Designing a minibinder for a bacterial tRNA-binding domain

The starting design is an 86-residue helical minibinder that lays its second helix across the strands and loops of a bacterial tRNA-binding domain-containing protein.

Target: MGTVSFEEFSRIEMRVGKVESVEDHPGADKLYILRVNIGDRTIQTVAGLKPYMNREALKGRLVTVVVNLEPAMLRGVRSEGMILAAQEGERVVLLVPDGEIGAGARIR

Starting design: SKEEIIELFKEEAEYFKKLIEKFIPDEELKTRLNLRIDYSLYLILENIGSSDDDDDEEKMKKYYEQLEEFKEFMLEMFKEAKKEEQ

Modelled complex:
Amino acid sequence: MGTVSFEEFSRIEMRVGKVESVEDHPGADKLYILRVNIGDRTIQTVAGLKPYMNREALKGRLVTVVVNLEPAMLRGVRSEGMILAAQEGERVVLLVPDGEIGAGARIR
Amino acid sequence: SKEEIIELFKEEAEYFKKLIEKFIPDEELKTRLNLRIDYSLYLILENIGSSDDDDDEEKMKKYYEQLEEFKEFMLEMFKEAKKEEQ
């Protein structure tokens, strides 16, 4: 496991996002399709959160999102970003702002 | 088995990364293609990885269909990249 330079780390763009909708992925039974407001636009992301939390717990929630990934494709569904979560064994929890803040806020 | 198909996904991804390295000279394009493969593979493995139902014939059939779709995705992506380099 190597280190990363500050320049490498600085190229990752992260935003606070607000989850606007959550749907089951039609072709992948452990994945959700989420639409996430990142301030200036809404992006679509695919995430393996379904075994760990229900849709109602996600809708309207603030999340931390990497927004400049090269898009992935899974069974015809495009994913443009990654919602950050921490995992400890079978426990998965989202990384979220500690206080009140708006969708689109830059993460530094 | 589920472990066997996971290894097949990884092997196919590595195969296409080798093709990209050998035949795609543009470093920026090479990087973008590898990243698309990696993120797509990550999502595939997240979908497969948490279940203990290796004996489910319908799920295994679905996973092999996904493997073929993944190979086609990577092949088309590679073909498009080769056209752009010409």

At one end of that helix, Arg32, Leu35 and Arg36 gather around the target's Glu70. In the middle, Tyr39 and Leu43 meet a largely nonpolar patch, and at the far end Asn47 reaches the target's loop from Ala28 to Leu31. The binder's third helix contacts the target's Met73 and Arg75.

Every structure and binding effect here is computed, not measured. All replacements are in the binder, and each design is compared with the reference, the best design so far.

1. What happens with tryptophan in place of Ser40 and phenylalanine in place of Leu43? Prediction: the pair is expected to hurt. In the reference, Ser40 hydrogen-bonds to the target's Met73 backbone and Leu43 rests against its Val46. The new design cannot be placed reliably, perhaps because large rings crowd the middle of the interface.

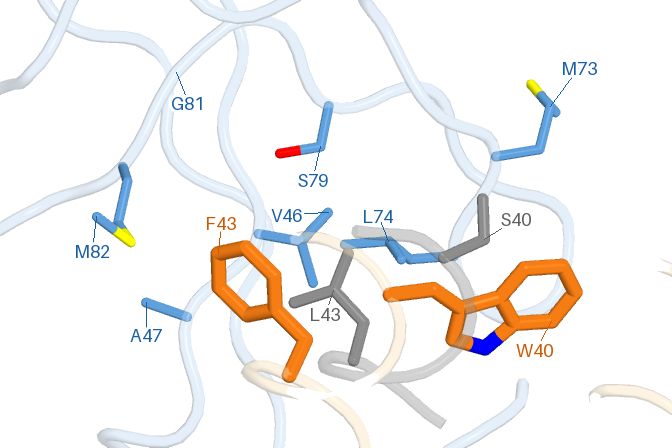
Tryptophan in place of Ser40 and phenylalanine in place of Leu43, with old side chains gray, new ones orange and target residues, including Val46 and Met73, blue. These views use one predicted model apiece and draw its polar contacts as dashes; the text follows the consensus of the predictions, so the two can differ.

2. What about threonine in place of Arg36 and proline in place of Leu43? Prediction: this design comes out behind. Its position on the target is uncertain. Threonine cannot reproduce Arg36's salt bridge to the target's Glu70, and proline may distort the helix where it meets the target's Val46.

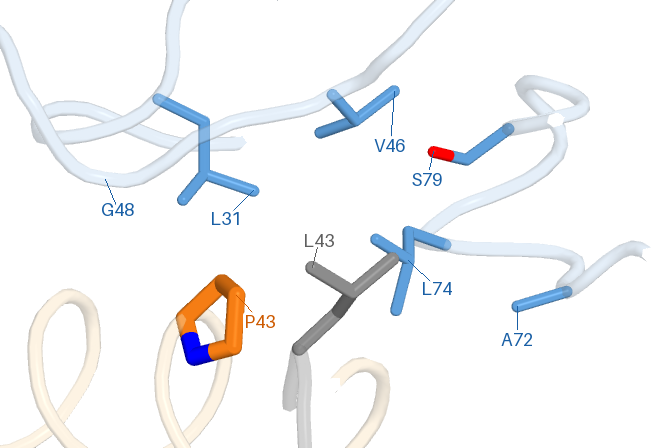
Proline in place of Leu43, near the target's Val46 and Leu74.

3. How does asparagine in place of Glu46 fare? Prediction: it is expected to reduce affinity. Glu46 hydrogen-bonds to the backbone of the target's Gly48, which a shorter, neutral side chain may struggle to reach. No dependable model of the complex emerges to confirm this.

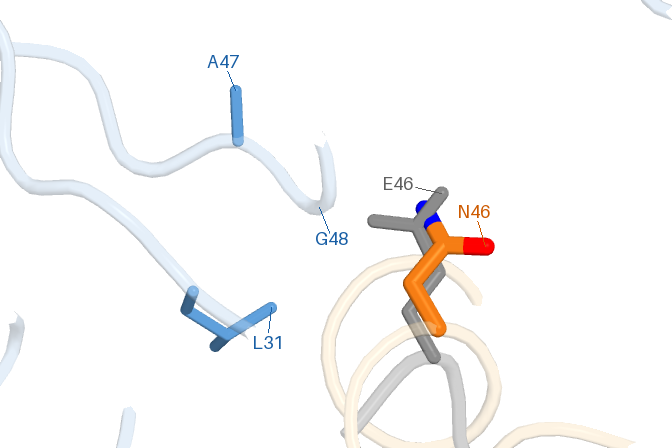
Asparagine in place of Glu46, near the target's Gly48.

4. And asparagine in place of Ser51, with methionine in place of Gln66? Prediction: the design comes out ahead and becomes the reference. Methionine lies against the target's Arg75 as glutamine did, and may better suit the nonpolar stem of that side chain. Position 51 loses a faint contact with the target's Lys30. Around that lysine, Ile48 gains a backbone hydrogen bond, Ser50 lets go, and Lys2 takes over from Lys59 as a nearby positive charge. Either replacement could account for the gain.

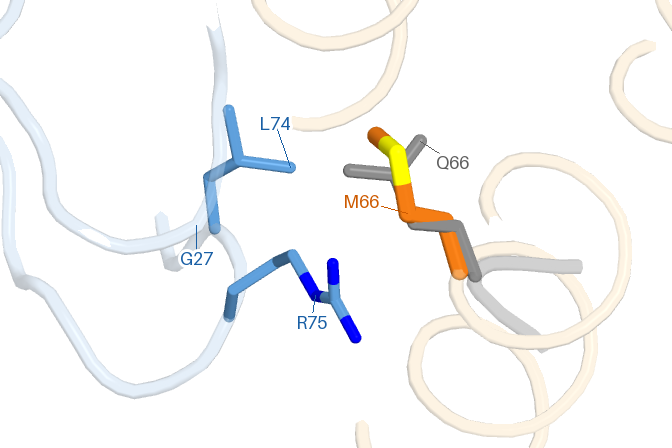
Methionine in place of Gln66, near the target's Leu74 and Arg75.

5. What follows from serine in place of Asn34, methionine in place of Tyr39, and glutamate in place of both Gly49 and Lys79? Prediction: a large drop in affinity is expected. No trustworthy placement is found. Tyr39 is the main suspect, since the other three make little or no contact. Its ring sits among the target's Leu69, Pro71, Ala72 and Met82, and it hydrogen-bonds to the target's Ser79 and Gly81 backbone, a polar role methionine is ill suited to.

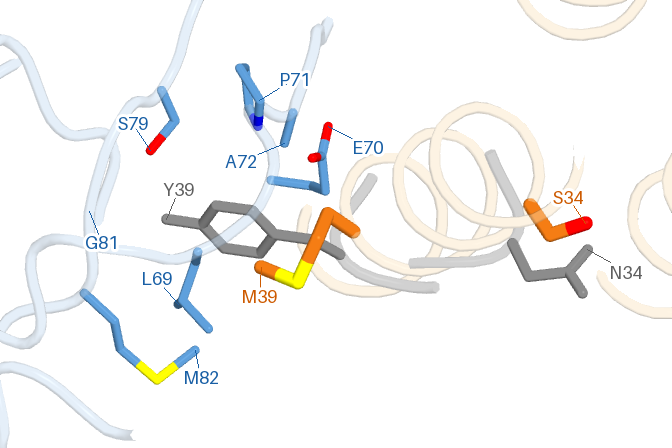
Methionine in place of Tyr39 and serine in place of Asn34, with the target's Leu69, Ser79 and Met82.

6. What does tyrosine in place of Arg32 do? Prediction: it is expected to hurt badly. Arg32 lies against the target's Glu70, and with tyrosine the binding arrangement becomes unclear. A flexible, positive side chain plausibly suits this acidic neighbor better than a neutral ring.

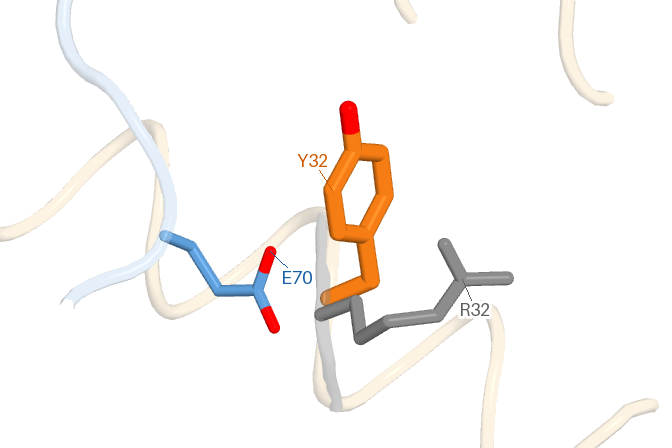
Tyrosine in place of Arg32, beside the target's Glu70.

7. How about phenylalanine in place of Ser40 and isoleucine in place of Asn47? Prediction: the design falls far behind. The model cannot settle on a complex. Both original side chains hydrogen-bond to target backbone, Ser40 at Met73 and Asn47 at Asp29 and Lys30, and neither nonpolar replacement can do the same.

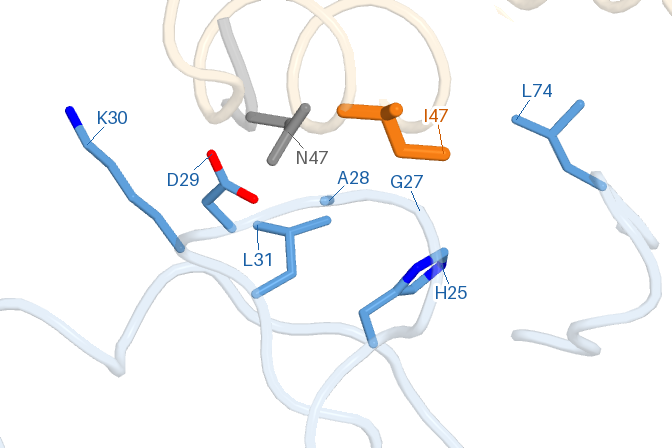
Isoleucine in place of Asn47, by the target's loop from Ala28 to Leu31.

8. What comes of methionine in place of Arg32 and phenylalanine in place of Leu43? Prediction: affinity is expected to fall sharply. Where the binder sits is left in doubt. Methionine removes the positive charge beside the target's Glu70, while phenylalanine may be too bulky against the target's Val46. Their effects cannot be separated.

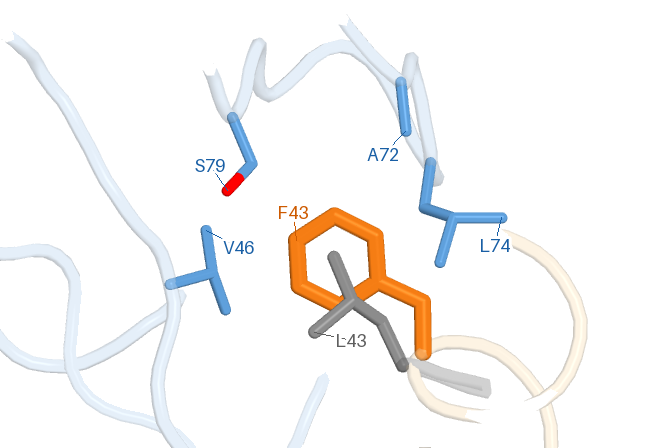
Phenylalanine in place of Leu43, near the target's Val46 and Ala72.

9. What about alanine in place of Leu35, phenylalanine in place of both Arg36 and Tyr42, and isoleucine in place of Glu69? Prediction: this combination finishes far behind. It yields no reliable complex. In the reference, Leu35 touches the target's Glu70 and Tyr42 its Met82, while Arg36 and Glu69 form salt bridges with its Glu70 and Arg75. Giving up both charges together may be costly.

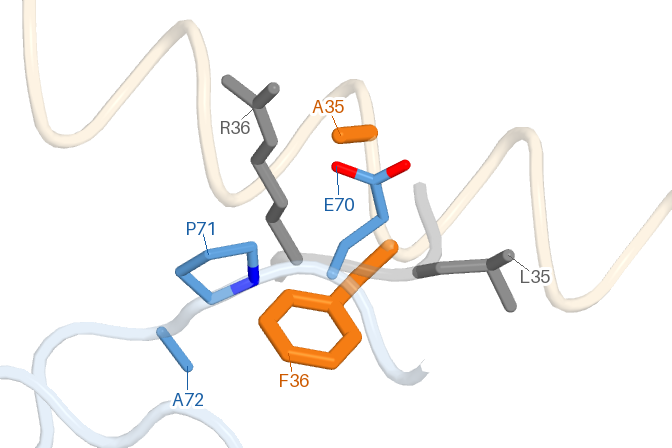
Phenylalanine in place of Arg36 and alanine in place of Leu35, near the target's Glu70 and Pro71.

10. How does the binder fare with arginine in place of Tyr39, alanine in place of Ile44, leucine in place of Glu46 and aspartate in place of Asn47? Prediction: the set is expected to hurt greatly. The replaced residues span the site, reaching the target's Ser79, Leu74, Gly48 and Lys30 respectively. Arginine may fit the tyrosine's largely nonpolar surroundings poorly, but without a credible placement no single replacement can be blamed.

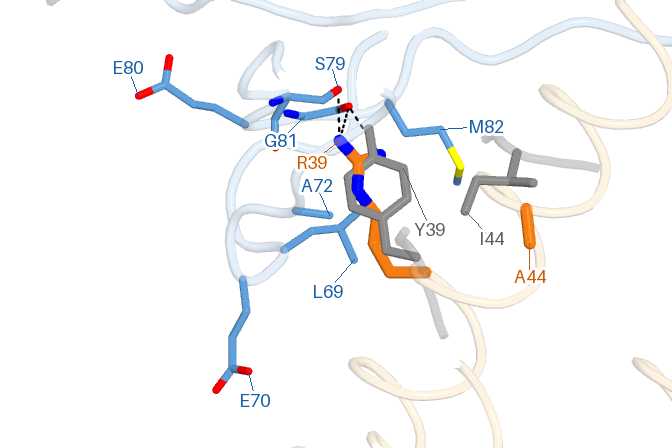
Arginine in place of Tyr39 and alanine in place of Ile44, with the target's Leu69, Ser79 and Met82.

11. And histidine in place of Tyr39, with methionine in place of Asn47? Prediction: the design comes out behind. Histidine still touches the target's Leu69, Ala72 and Ser79, but loses its Pro71 and Met82 and trades tyrosine's hydrogen bonds for one to the Glu70 backbone. Methionine keeps contact with the target's Ala28 and Leu31 but gives up the hydrogen bonds to that loop, a plausible cost.

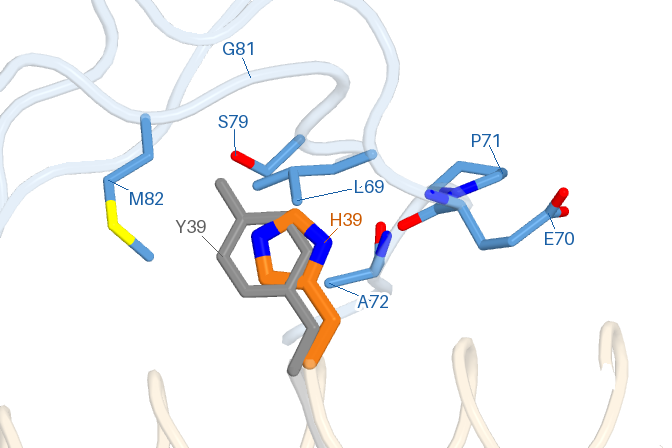
Histidine in place of Tyr39, among the target's Leu69, Glu70, Ala72 and Ser79.

12. What does aspartate in place of Asn47 do alone? Prediction: it is expected to enhance affinity, and this design becomes the reference. Aspartate keeps the packing and the hydrogen bonds to the backbone of the target's Asp29 and Lys30. A negative charge may accept those bonds more strongly, outweighing repulsion from Asp29. Elsewhere, Lys62 gains a salt bridge to Asp29 and Arg36 a hydrogen bond to the target's Pro71 backbone, while Glu46 loses its bond to the target's Gly48.

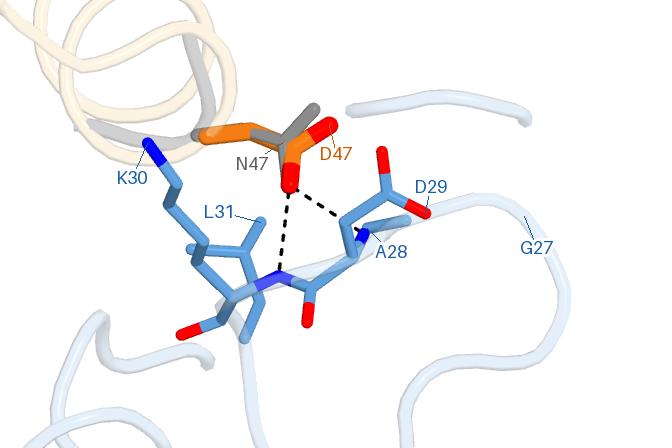
Aspartate in place of Asn47, by the target's Asp29 and Lys30.

13. What happens with lysine in place of Arg32, serine in place of Arg36 and histidine in place of Tyr39? Prediction: the design moves ahead and is carried forward. Lysine keeps a positive charge against the target's Glu70. Serine packs less than arginine but preserves the bond to the target's Pro71 backbone, and removes a positive charge near its Arg78. Histidine makes the same contacts as in design 11, suggesting that methionine may have been the liability there.

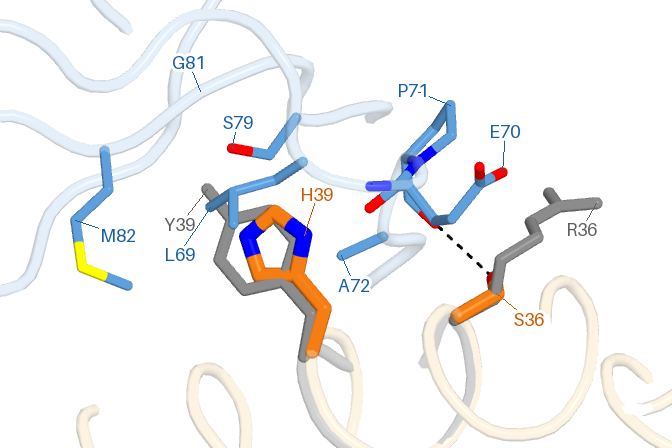
Histidine in place of Tyr39 and serine in place of Arg36, near the target's Glu70, Pro71 and Ala72.

14. How about valine in place of Leu43, histidine in place of Asn51 and proline in place of Glu69? Prediction: affinity is expected to drop steeply. Some contacts grow: valine touches the target's Leu74 as well as Val46, histidine meets its Lys30 and Pro51, and His39 and Glu46 gain bonds to its backbone. However, both Glu69 and Glu65 lose their salt bridges to the target's Arg75, possibly with proline disturbing the third helix.

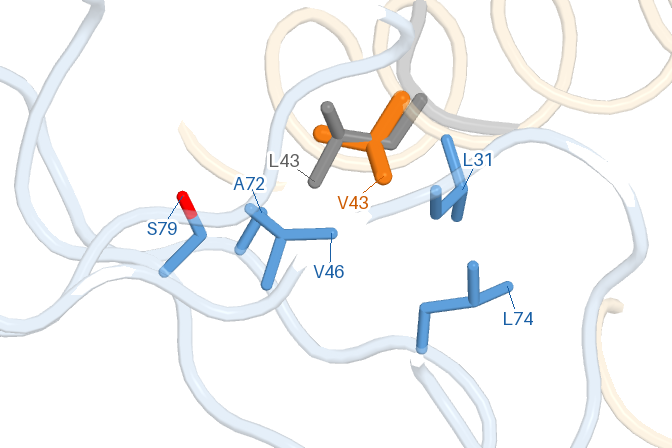
Valine in place of Leu43, near the target's Val46 and Leu74.

15. What follows from glycine in place of Leu35, threonine in place of Ser40, alanine in place of Ile44 and tryptophan in place of Phe73? Prediction: the set is expected to help, making this the reference. Threonine retains serine's contact with the target's Ala72 and bond to its Met73 backbone, and tryptophan offers Met73 a broader ring. Glycine and alanine only graze the target's Glu70 and Leu74. His39 gains a bond to the target's Ala72 backbone and Asp47 packs against its Asp29, so the helix may sit more snugly, though no one replacement earns the credit.

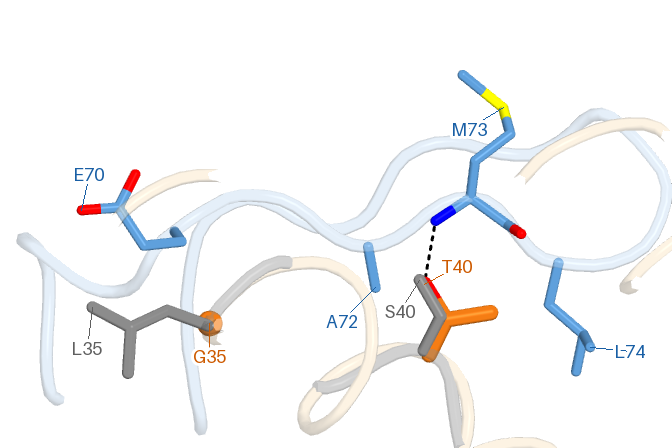
Threonine in place of Ser40 and glycine in place of Leu35, with the target's Glu70, Ala72 and Met73.

16. What about glutamate in place of Asp54? Prediction: essentially no change, so the reference stays. Neither acid makes lasting contact with the target from this loop position.

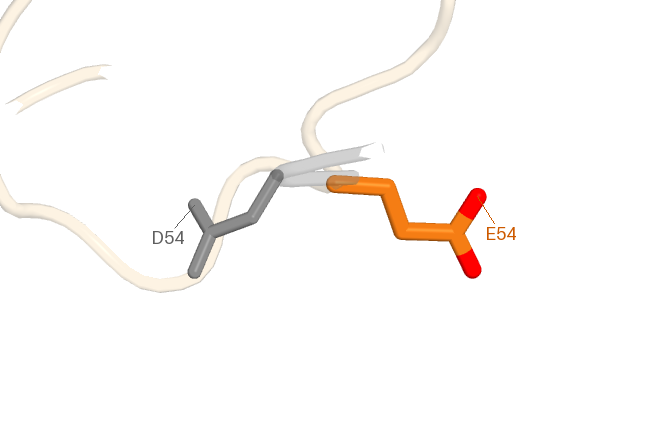
Glutamate in place of Asp54, with the old binder overlaid on the new pose and no target residue near enough to draw.

17. And glycine in place of Ala44, asparagine in place of Asp47 and aspartate in place of Ile48? Prediction: the design lands far behind. Glycine, like alanine, just brushes the target's Leu74, but may loosen the helix. Asparagine loses the packing and hydrogen bond to the target's Asp29, and position 48 loses its backbone bond to the target's Lys30. A weaker hold on this loop is a likely cause.

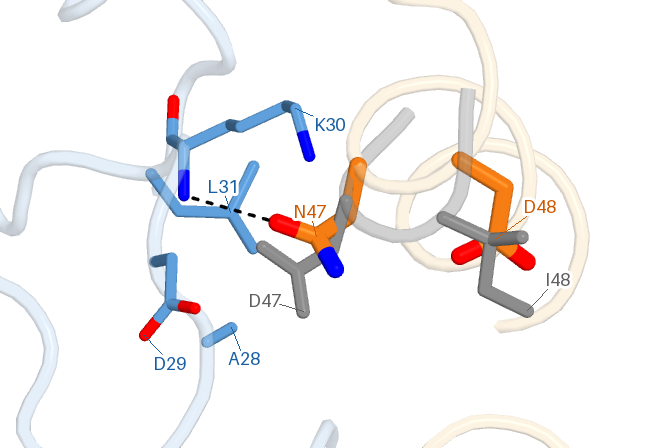
Asparagine in place of Asp47 and aspartate in place of Ile48, by the target's Asp29 and Lys30.

The best overall is design 15, which also carries the replacements from designs 4, 12 and 13. It comes out far ahead of the start in the prediction, with a confidently modelled interface.

Final design: SKEEIIELFKEEAEYFKKLIEKFIPDEELKTKLNGSIDHTLYLALEDIGSNDDDDDEEKMKKYYEMLEEFKEWMLEMFKEAKKEEQ

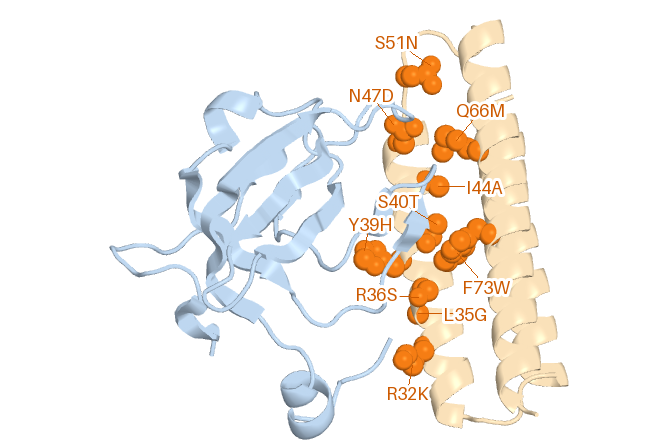
The final complex, with the target pale blue, the binder pale orange and side chains that differ from the start as orange spheres.

The predictions favor a second helix that hydrogen-bonds to the target's exposed backbone: Ser36 to Pro71, His39 to Glu70 and Ala72, Thr40 to Met73, Glu46 to Gly48, and Asp47 to Asp29 and Lys30. They also favor a positive side chain at position 32 beside the target's Glu70, with Leu43 against its Val46 and Tyr42 against its Met82. On the third helix, the preferred design pairs Lys62 with the target's Asp29 and both Glu65 and Glu69 with its Arg75, while Met66 and Trp73 cover the stretch from its Met73 to Arg75. Small residues are tolerated at binder positions 35 and 44.

The predictions disfavor tyrosine at 32 and asparagine at 46. With less certainty, since these came alongside other replacements, they argue against large rings at 40 or 43, nonpolar side chains at 47, and proline in either contact helix.